Researcher: The target is an Hpt domain-containing protein from uncultured Blautia sp.

Target sequence: MTLEELYQEIGGNYHDIQERLRKEERIQKFVLLFLKDNSYQDFIQAMENGNTEEAFRVIHTLKGACMNLSFDALYQVSSEITEAIWYGKRT

Starting antibody Fv, with heavy (HC) and light (LC) chains each numbered sequentially: VH: EVQLVESGGGLVQPGGSLRLSCAASEITFSKFVMRWVRQAPGKGLEWVSDIDSLGNALYADSVKGRFSISRDNSKNTMYLQMSDLRAEDTAVYYCARNAGSSLREKAVWGQGTTVTVSS VL: DIQMTQSPASLSASVGDRVTISCQASQDVSFEVNWYQHKPGRAPKLLIFDSKLLQTGVPSRFSGSGSGTHFTLTISSLQPEDIATYYCLQSWSTNRTFGGGTKVEIK

Predicted structure:
């Protein structure tokens, strides 16, 4: 699977990431680092433990990673989750 | 196209009350965070309050305890109930719909309503 | 409270110039910074959200960068219609705060 095919599969913006990082080697390196990340499992575990502060930190970090990698669809989902915890936790 | 229209501004004496309204033209109002921002004469922008889709609210420290934000999603309308008004609350008040979680759902602003607090 | 300090307070530049406006946060606000354009008698307009994402319909000559405590808004080629006051806003804390604004004028 090519990087462009991966971005299409996940609803990302491959053109945007090419403009910003220029070299496919750099894009591939950061994508591989993202795929090794445990953020989803860490988020689920924090929610199961009732630790909303940790859950927020984890999902907000994921939102930032998705923004930086131009993972537009995942950015939208992580942004919705971040917002829901943000207002609920802070009121 | 989404349009926001503020109303309810006017002249009020210190210690008085006003309720501002912000009416939206679209049925998708209910899923967005809504916001009040104000600008006093000769001053910069100041954030006042946010309200999320579930009615959870945040307030600037300068208005906390005096202002109350609410929404009626069935009427696509947001409200700002202002109490114990002070001279420093004199401003143009803008309502805004924040950008949605979709990158294509843009922020929308009203044209503002003026509140003047003067004895 | 998190203070947002903008610099410069005002600037004057020629059409076609590259303009950079800075915003410094008193505490780490991650990437939760927006940039707004405000013209007298008009509603404010969102330009940049989450420090670097361009709002739909905003010209590509506008860009944002930064994370943590230092943020910039850049206009790559200033146009006459860009005369306005520009504001940063942090949305990290429950007390959201604007910077003091930067007034941009044409020489």
């Amino acid at each position: 699977m090519t990087l462009e095919e991966l971005y299409q599969e996940i609803g990302g913006n491959y053109h945007d990431i090419q403009e910003r990082l220029r070299k496919e080697e750099r894009i591939q390196k950061f994508v591989l680092l993202f795929l090794k990340d445990n953020s989803y499992q860490d988020f689920i575990q924090a929610m199961e433990n009732g630790n909303t502060e940790e859950a927020f930190r984890v999902i907000h970090t994921l939102k930032g990673a998705c923004m930086n990698l131009s993972f537009d669809a995942l950015y939208q989902v992580s942004s919705e989750i971040t917002e829901a915890i943000w207002y609920g936790k802070r009121t | 196209e989404v349009q926001l229209v503020e109303s309810g501004g006017g002249l009020v004496q210190p210690g008085g009350s006003l309720r501002l309204s912000c009416a939206a033209s679209e049925i998708t109002f209910s899923k967005f965070v809504m916001r009040w921002v104000r600008q006093a004469p000769g001053k910069g922008l100041e954030w006042v309050s946010d309200i999320d889709s579930l009615g959870n609210a945040l307030y600037a420290d300068s208005v906390k305890g005096r202002f109350s934000i609410s929404r009626d999603n069935s009427k696509n309308t947001m409200y700002l109930q202002m109490s114990d008004l002070r001279a420093e609350d004199t401003a143009v008040y803008y309502c805004a719909r924040n950008a949605g979680s979709s990158l294509r759902e843009k922020a929308v602003w009203g044209q503002g309503t003026t509140v003047t607090v003067s004895s | 409270d998190i203070q947002m300090t903008q610099s410069p307070a005002s600037l004057s530049a020629s059409v076609g110039d590259r303009v950079t406006i800075s915003c410094q946060a008193s505490q780490d606000v991650s990437f939760e910074v927006n940039w707004y354009q405000h013209k007298p008698g008009r509603a404010p307009k969102l330009l940049i959200f989450d420090s670097k994402l361009l709002q739909t319909g905003v010209p590509s000559r506008f860009s944002g960068s930064g994370s943590g405590t230092h943020f910039t808004l850049t206009i790559s080629s200033l146009q006459p219609e860009d005369i306005a006051t520009y504001y940063c806003l942090q949305s990290w804390s429950t007390n959201r705060t604007f910077g003091g604004g930067t007034k941009v004028e044409i020489k």

Modeller: All structures and binding outcomes here are computed, and none is measured.

Researcher: In the first round, does HC L58I help or hurt?

Modeller: It is predicted to help. Leucine at this CDR-H2 position rests against target Y87 and R90, and isoleucine also reaches W86. Its earlier branch point may suit this aromatic patch, though contacts shift elsewhere too: LC R96 takes over from LC E32 and W92 against target W86, and the HC L103 backbone gains a hydrogen bond to target Q76. This design becomes the template, the base for further edits.

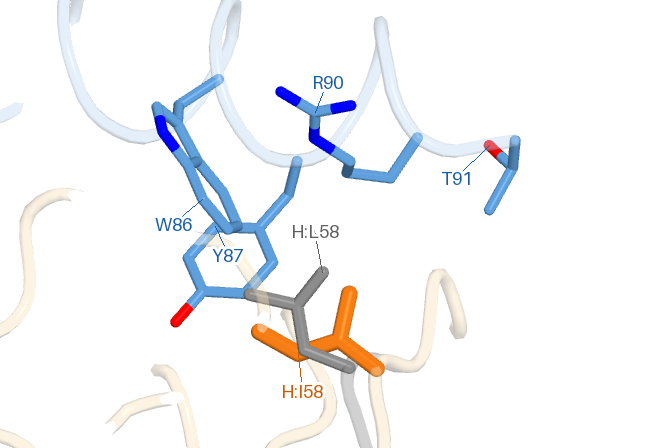
HC L58I beside target W86, Y87 and R90, with the old side chain gray, the new one orange and target residues blue. In every panel, a dashed line is a polar contact in that particular model; the discussion ignores those that don't recur across predictions.

Researcher: True or false: LC F31Y+K52R+T94V would cost the binder some of its binding.

Modeller: False; predicted binding improves. In CDR-L1, Y31 keeps phenylalanine's contacts with target H60, K63, G64 and M67, while its hydroxyl adds hydrogen bonds to H60 and the backbone of H60 and G64. In CDR-L2, R52 trades lysine's hydrogen bond to target N68 for one to the M67 backbone, and leans against R20 despite their like charges. In CDR-L3, V94 still touches target R90 but lacks threonine's hydrogen bond. The edits share the credit, and all enter the template.

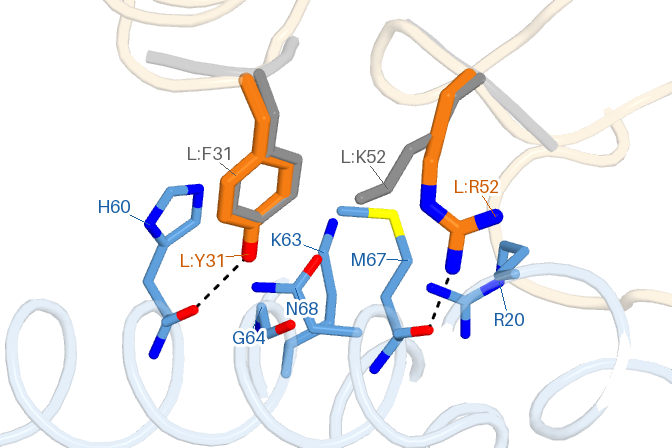
LC F31Y and K52R with target R20, H60, K63, G64, M67 and N68.

Researcher: Rate HC I58P as positive, negative or null for affinity.

Modeller: Strongly negative, most likely. Proline keeps target Y87 but loses R90, and nearby HC N56 loses target T91. Its ring has less reach and constrains the backbone, either of which could unsettle CDR-H2. Isoleucine stays.

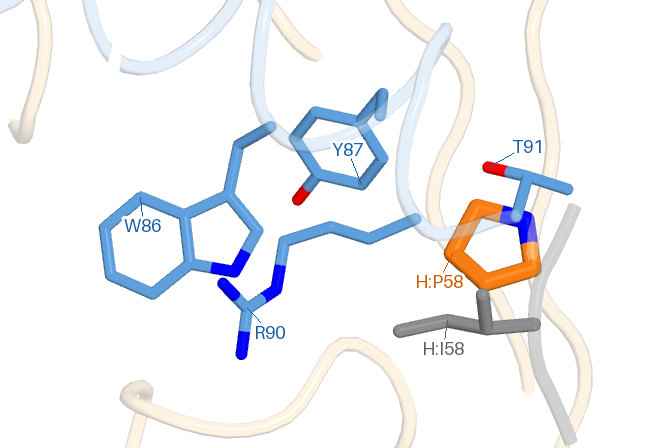
HC I58P with target W86, Y87, R90 and T91.

Researcher: Does HC D50L help or hurt?

Modeller: It hurts badly in the prediction. The CDR-H2 aspartate touches target Y87 and hydrogen-bonds to it. Leucine is similar in shape but offers a tyrosine hydroxyl no partner, which may be the trouble. The variant has no reliable docking position, so its contacts are unknown, and it is dropped.

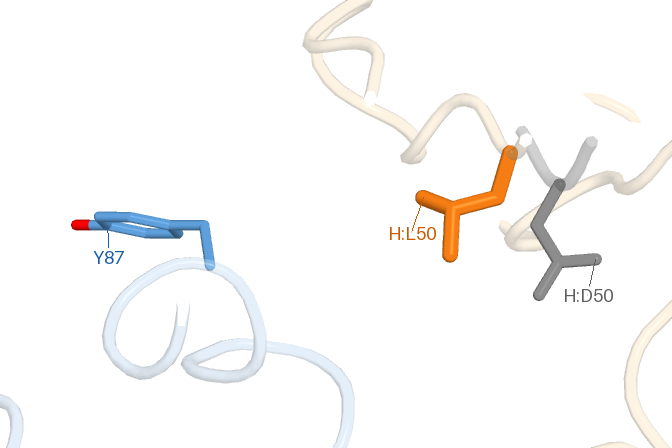
HC D50L beside target Y87.

Researcher: True or false: HC G100S with LC Y31F+R52M would weaken binding.

Modeller: True, predicted binding falls. LC F31 and M52 keep the packing of the residues they replace but lose the hydrogen bonds to target H60, G64 and M67. In CDR-H3, G100 only grazes target Y75, serine finds no lasting contact, and HC L103 loses target D72, Y75 and Q76. Either the missing polar groups or a disturbed loop could be responsible. The template stands.

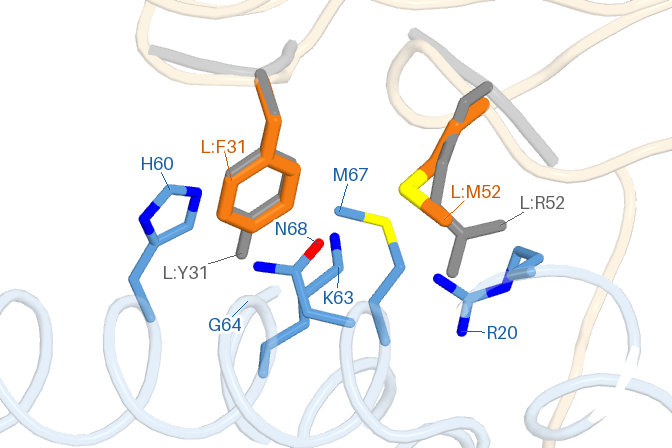
LC Y31F and R52M with target R20, H60, K63, G64 and M67.

Researcher: How would you rate LC D50P+V94I+R96L for affinity?

Modeller: Very negative, by the prediction. LC D50, in CDR-L2, forms a salt bridge with target K63 and a hydrogen bond to Y75; proline merely touches M67, and framework LC F49 loses Y75 too. In CDR-L3, L96 keeps target W86 but lacks arginine's hydrogen bond to Y87, while I94 adds W86. The extra nonpolar contact apparently cannot replace the polar pairings. None is kept.

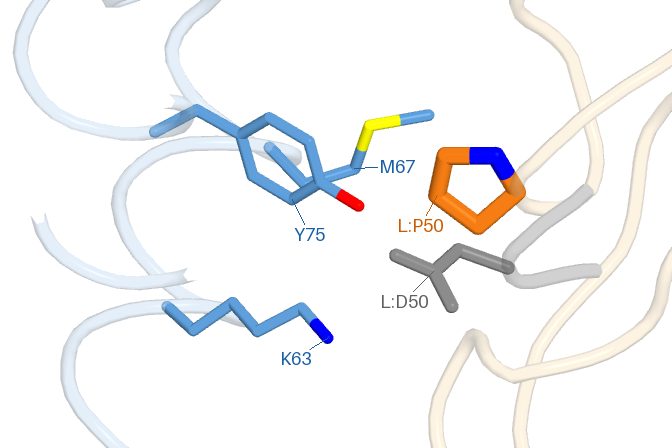
LC D50P with target K63, M67 and Y75.

Researcher: Does HC L103K with LC L53I+R96N help or hurt?

Modeller: The set is predicted to hurt greatly. In the template, HC L103 lies against target D72 and Y75, LC L53 covers M67 and Y75, and LC R96 meets W86 and Y87. Lysine adds charge beside an aromatic ring, isoleucine changes the branching, and asparagine shortens the reach. With no dependable model of the complex, the blame cannot be assigned. The template is unchanged.

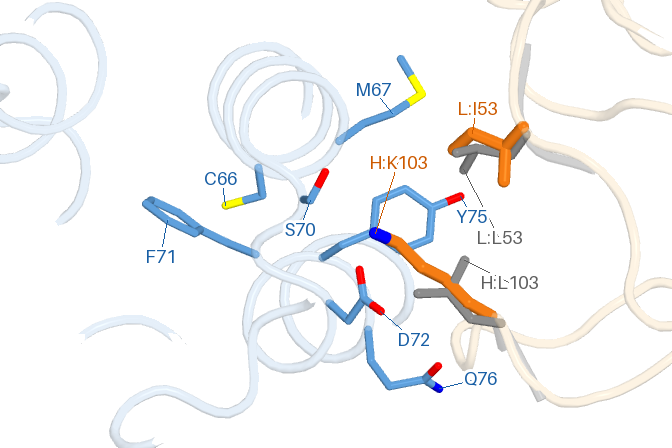
HC L103K and LC L53I laid onto the template's pose, near target M67, D72, Y75 and Q76.

Researcher: True or false: HC D50L+A57S with LC W92N would cost some binding.

Modeller: True, and the predicted loss is large. The template's HC D50 bonds to target Y87, HC A57 just brushes T91, and LC W92 sets its broad ring against F56 and H60, a surface asparagine could hardly cover. The variant's placement is uncertain. HC D50L is very damaging alone, so this round says little about its companions. All are discarded.

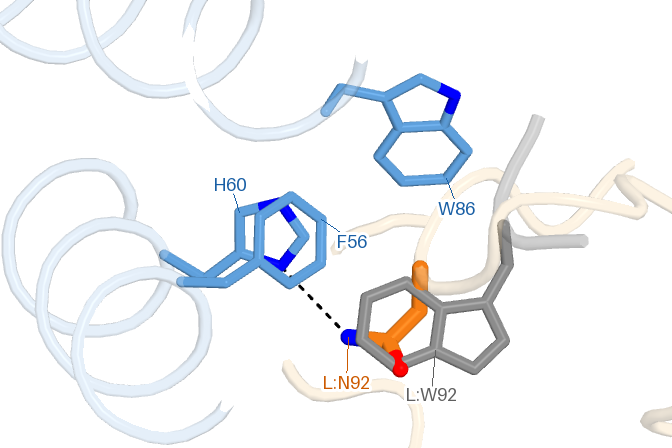
LC W92N with target F56, H60 and W86.

Researcher: Is HC S101K with LC D50E+S91T positive, negative or null?

Modeller: Null, most likely. HC S101 only skims the target, whereas lysine lies along Q76, S79 and E80 and forms a salt bridge with E83. LC E50 keeps the bridge to target K63 but swaps the Y75 hydrogen bond for contact with M67. LC T91, like serine, hardly meets target W86. Meanwhile HC L103 loses its bond to target Q76, LC F49 loses Y75, and LC R52 loses its packing against R20. Gains and losses may cancel, and the template stays.

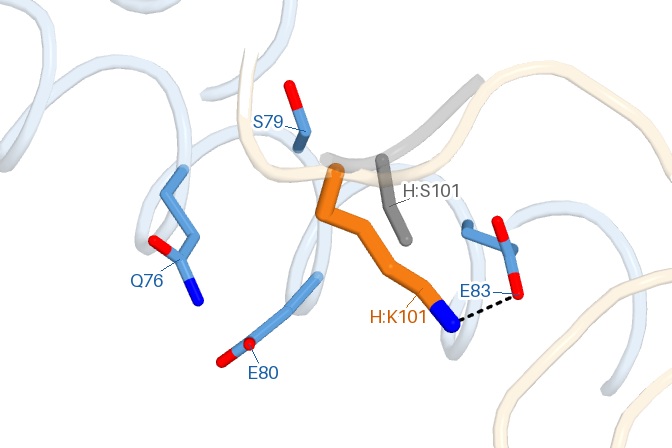
HC S101K with target Q76, S79, E80 and E83.

Researcher: Does LC R52V help or hurt?

Modeller: It hurts predicted binding. Valine still touches target M67 but loses the hydrogen bond to its backbone and the packing against R20. Arginine's length and hydrogen bonding seem to outweigh any repulsion from R20, so it stays.

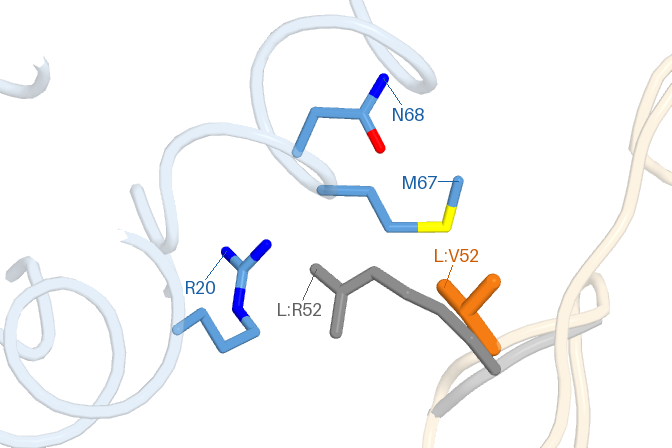
LC R52V with target R20, M67 and N68.

Researcher: True or false: HC D50Y would weaken binding.

Modeller: True, severely so in the model. Aspartate's hydrogen bond to target Y87 is replaced by nothing identifiable, because the variant cannot be placed with confidence. Tyrosine can hydrogen-bond but is bulky and uncharged. Together with the leucine result, this suggests the site needs a compact acidic group. Aspartate remains.

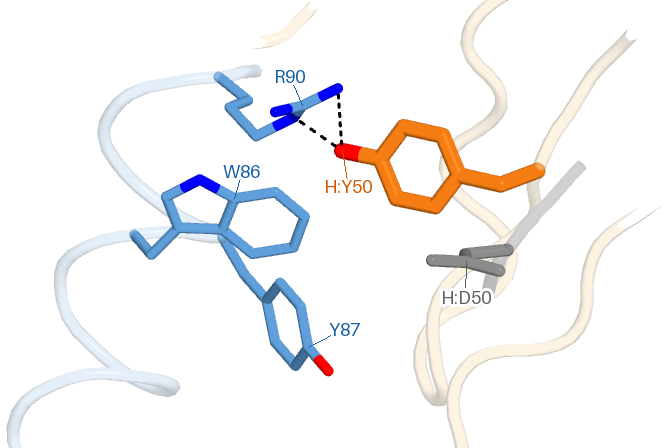
HC D50Y with target W86, Y87 and R90.

Researcher: Rate LC R52D for affinity.

Modeller: Sharply negative, most likely. An acid near target R20 looks attractive, but aspartate is short and cannot donate arginine's hydrogen bond to the M67 backbone. Valine lacks that bond too and suffers less, so the negative charge may itself be unwelcome. No trustworthy bound structure emerges to check this, and the template keeps arginine.

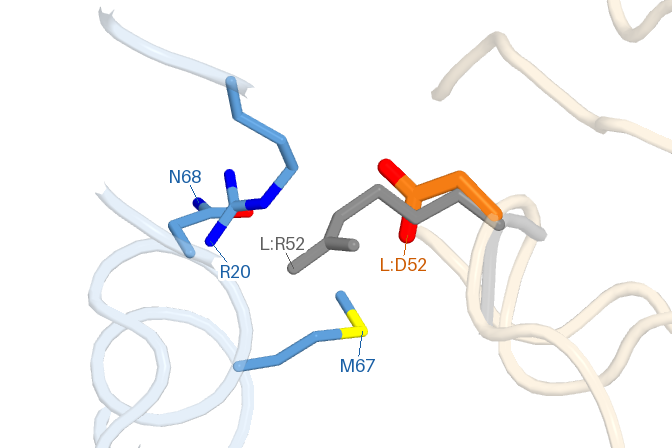
LC R52D laid onto the template's pose, near target R20, M67 and N68.

Researcher: Does LC V94I on its own help or hurt?

Modeller: Neither, by the prediction. Isoleucine keeps valine's contact with target R90 and adds W86, to no clear benefit, so valine stays. This also points to LC D50P or R96L as the likelier source of the earlier loss in their company.

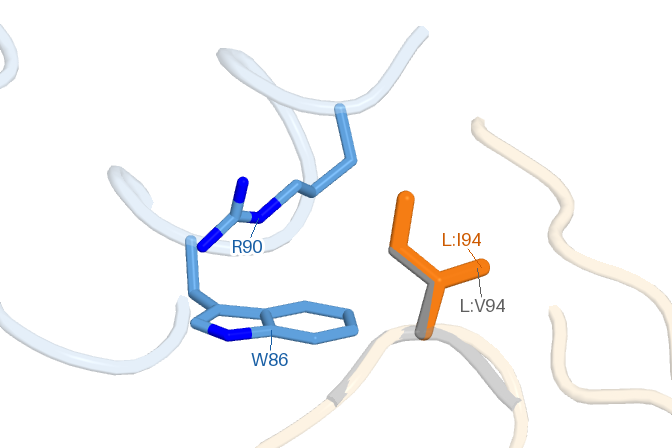
LC V94I with target W86 and R90.

Researcher: True or false: HC D52A would cost the binder some binding.

Modeller: False; it is predicted to gain. Both residues touch target Y87 from CDR-H2, but this aspartate, unlike HC D50, has no hydrogen bond or salt bridge to the target. Alanine may spare the cost of burying an unpaired charge. HC N56 also exchanges its contact with target T91 for a hydrogen bond to the R90 backbone. This becomes the template.

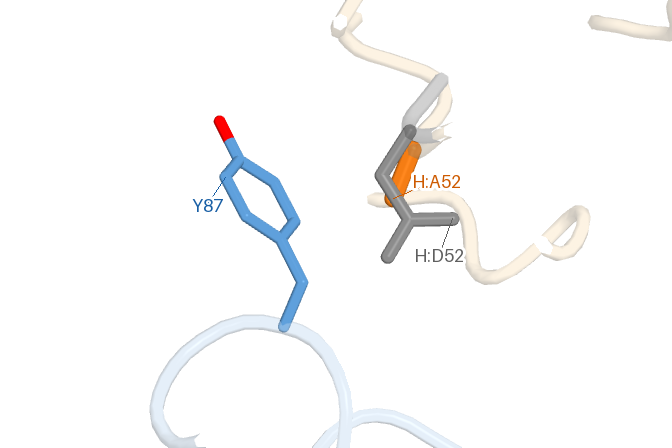
HC D52A beside target Y87.

Researcher: Is LC L53W positive, negative or null?

Modeller: Heavily negative in the prediction. Leucine spans target M67 and Y75, while tryptophan keeps M67 but meets R20 instead of Y75. The heavy chain's contacts shift too: its N56 and I58 lose target R90, and its S101 loses a backbone hydrogen bond to S79. New contacts with target T91 and Q76 do not compensate. The large ring may displace the whole interface, and it is rejected.

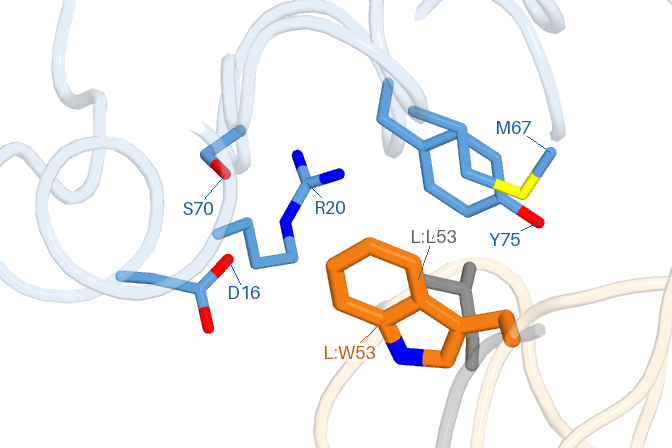
LC L53W with target R20, M67 and Y75.

Researcher: Does HC A57T+I58L with LC Y31F help or hurt?

Modeller: It is expected to hurt. HC T57 loses alanine's faint contact with target R90, HC L58 and LC V94 lose W86, and HC N56 loses its bond to the R90 backbone. LC F31 still packs but gives up the hydrogen bonds to target H60 and G64. Undoing earlier edits plausibly explains the loss, though the shares are unclear. The template holds.

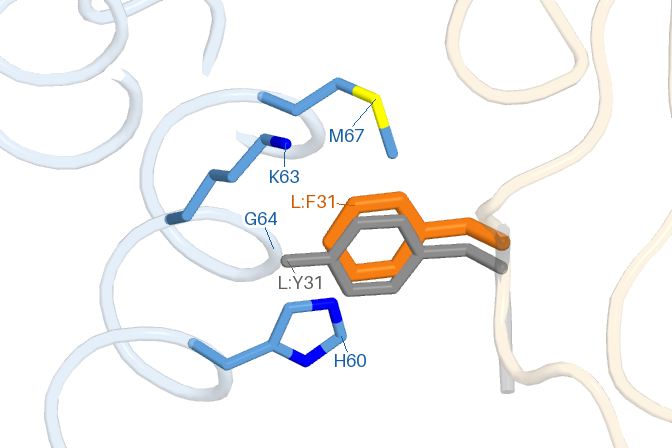
LC Y31F with target H60, K63, G64 and M67.

Researcher: True or false: LC L53V would cost some binding.

Modeller: True, predicted binding declines. Valine keeps target M67 but no longer reaches Y75. HC S101 trades its bond to target S79 for one to K63, HC N56 loses its bond to R90, and LC R52 stops packing against R20. Both valine and tryptophan lose Y75, which suggests leucine is the size that bridges this patch. It stays.

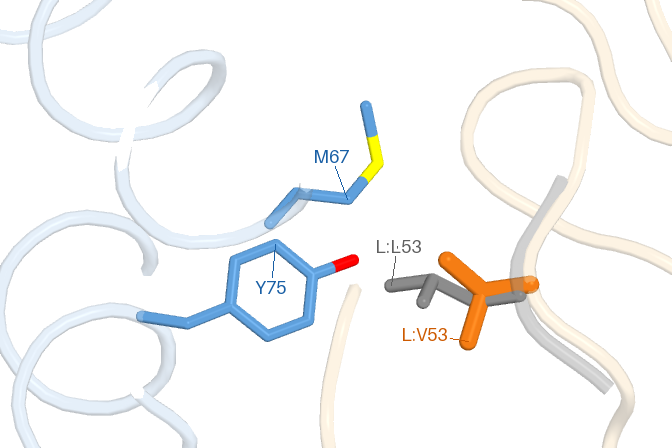
LC L53V with target M67 and Y75.

Researcher: Which design is best overall?

Modeller: The one carrying HC D52A+L58I and LC F31Y+K52R+T94V. It has a confidently modelled interface and is predicted to bind far better than the start.

Its sequence: VH: EVQLVESGGGLVQPGGSLRLSCAASEITFSKFVMRWVRQAPGKGLEWVSDIASLGNAIYADSVKGRFSISRDNSKNTMYLQMSDLRAEDTAVYYCARNAGSSLREKAVWGQGTTVTVSS VL: DIQMTQSPASLSASVGDRVTISCQASQDVSYEVNWYQHKPGRAPKLLIFDSRLLQTGVPSRFSGSGSGTHFTLTISSLQPEDIATYYCLQSWSVNRTFGGGTKVEIK

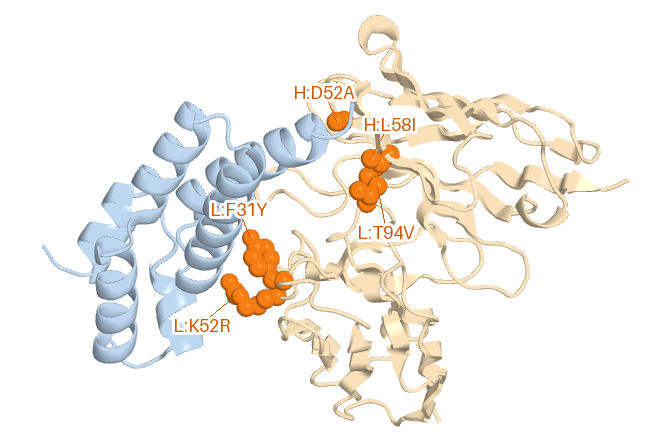
The final complex, with the target pale blue, the binder pale orange and side chains that differ from the start as orange spheres.

Researcher: What does this target want from a binder?

Modeller: Around target W86, Y87 and R90, the predictions favor aspartate at HC 50, small neutral alanine at HC 52 and isoleucine at HC 58, with valine or isoleucine at LC 94. Along target H60 to M67, they favor a long hydrogen-bond donor, arginine, at LC 52 and probably tyrosine at LC 31. Leucine at LC 53 fits between target M67 and Y75.

The evidence is less direct, coming from combined edits, for keeping an acid at LC 50 facing target K63, arginine at LC 96 bonding to Y87, tryptophan at LC 92 against F56 and H60, and leucine at HC 103 beside Y75.

The predictions argue against leucine or tyrosine at HC 50, proline at HC 58, short or acidic residues at LC 52, and resizing LC 53. An added contact or a seemingly complementary charge does not by itself improve predicted binding, so the polar pairings already in place are worth protecting.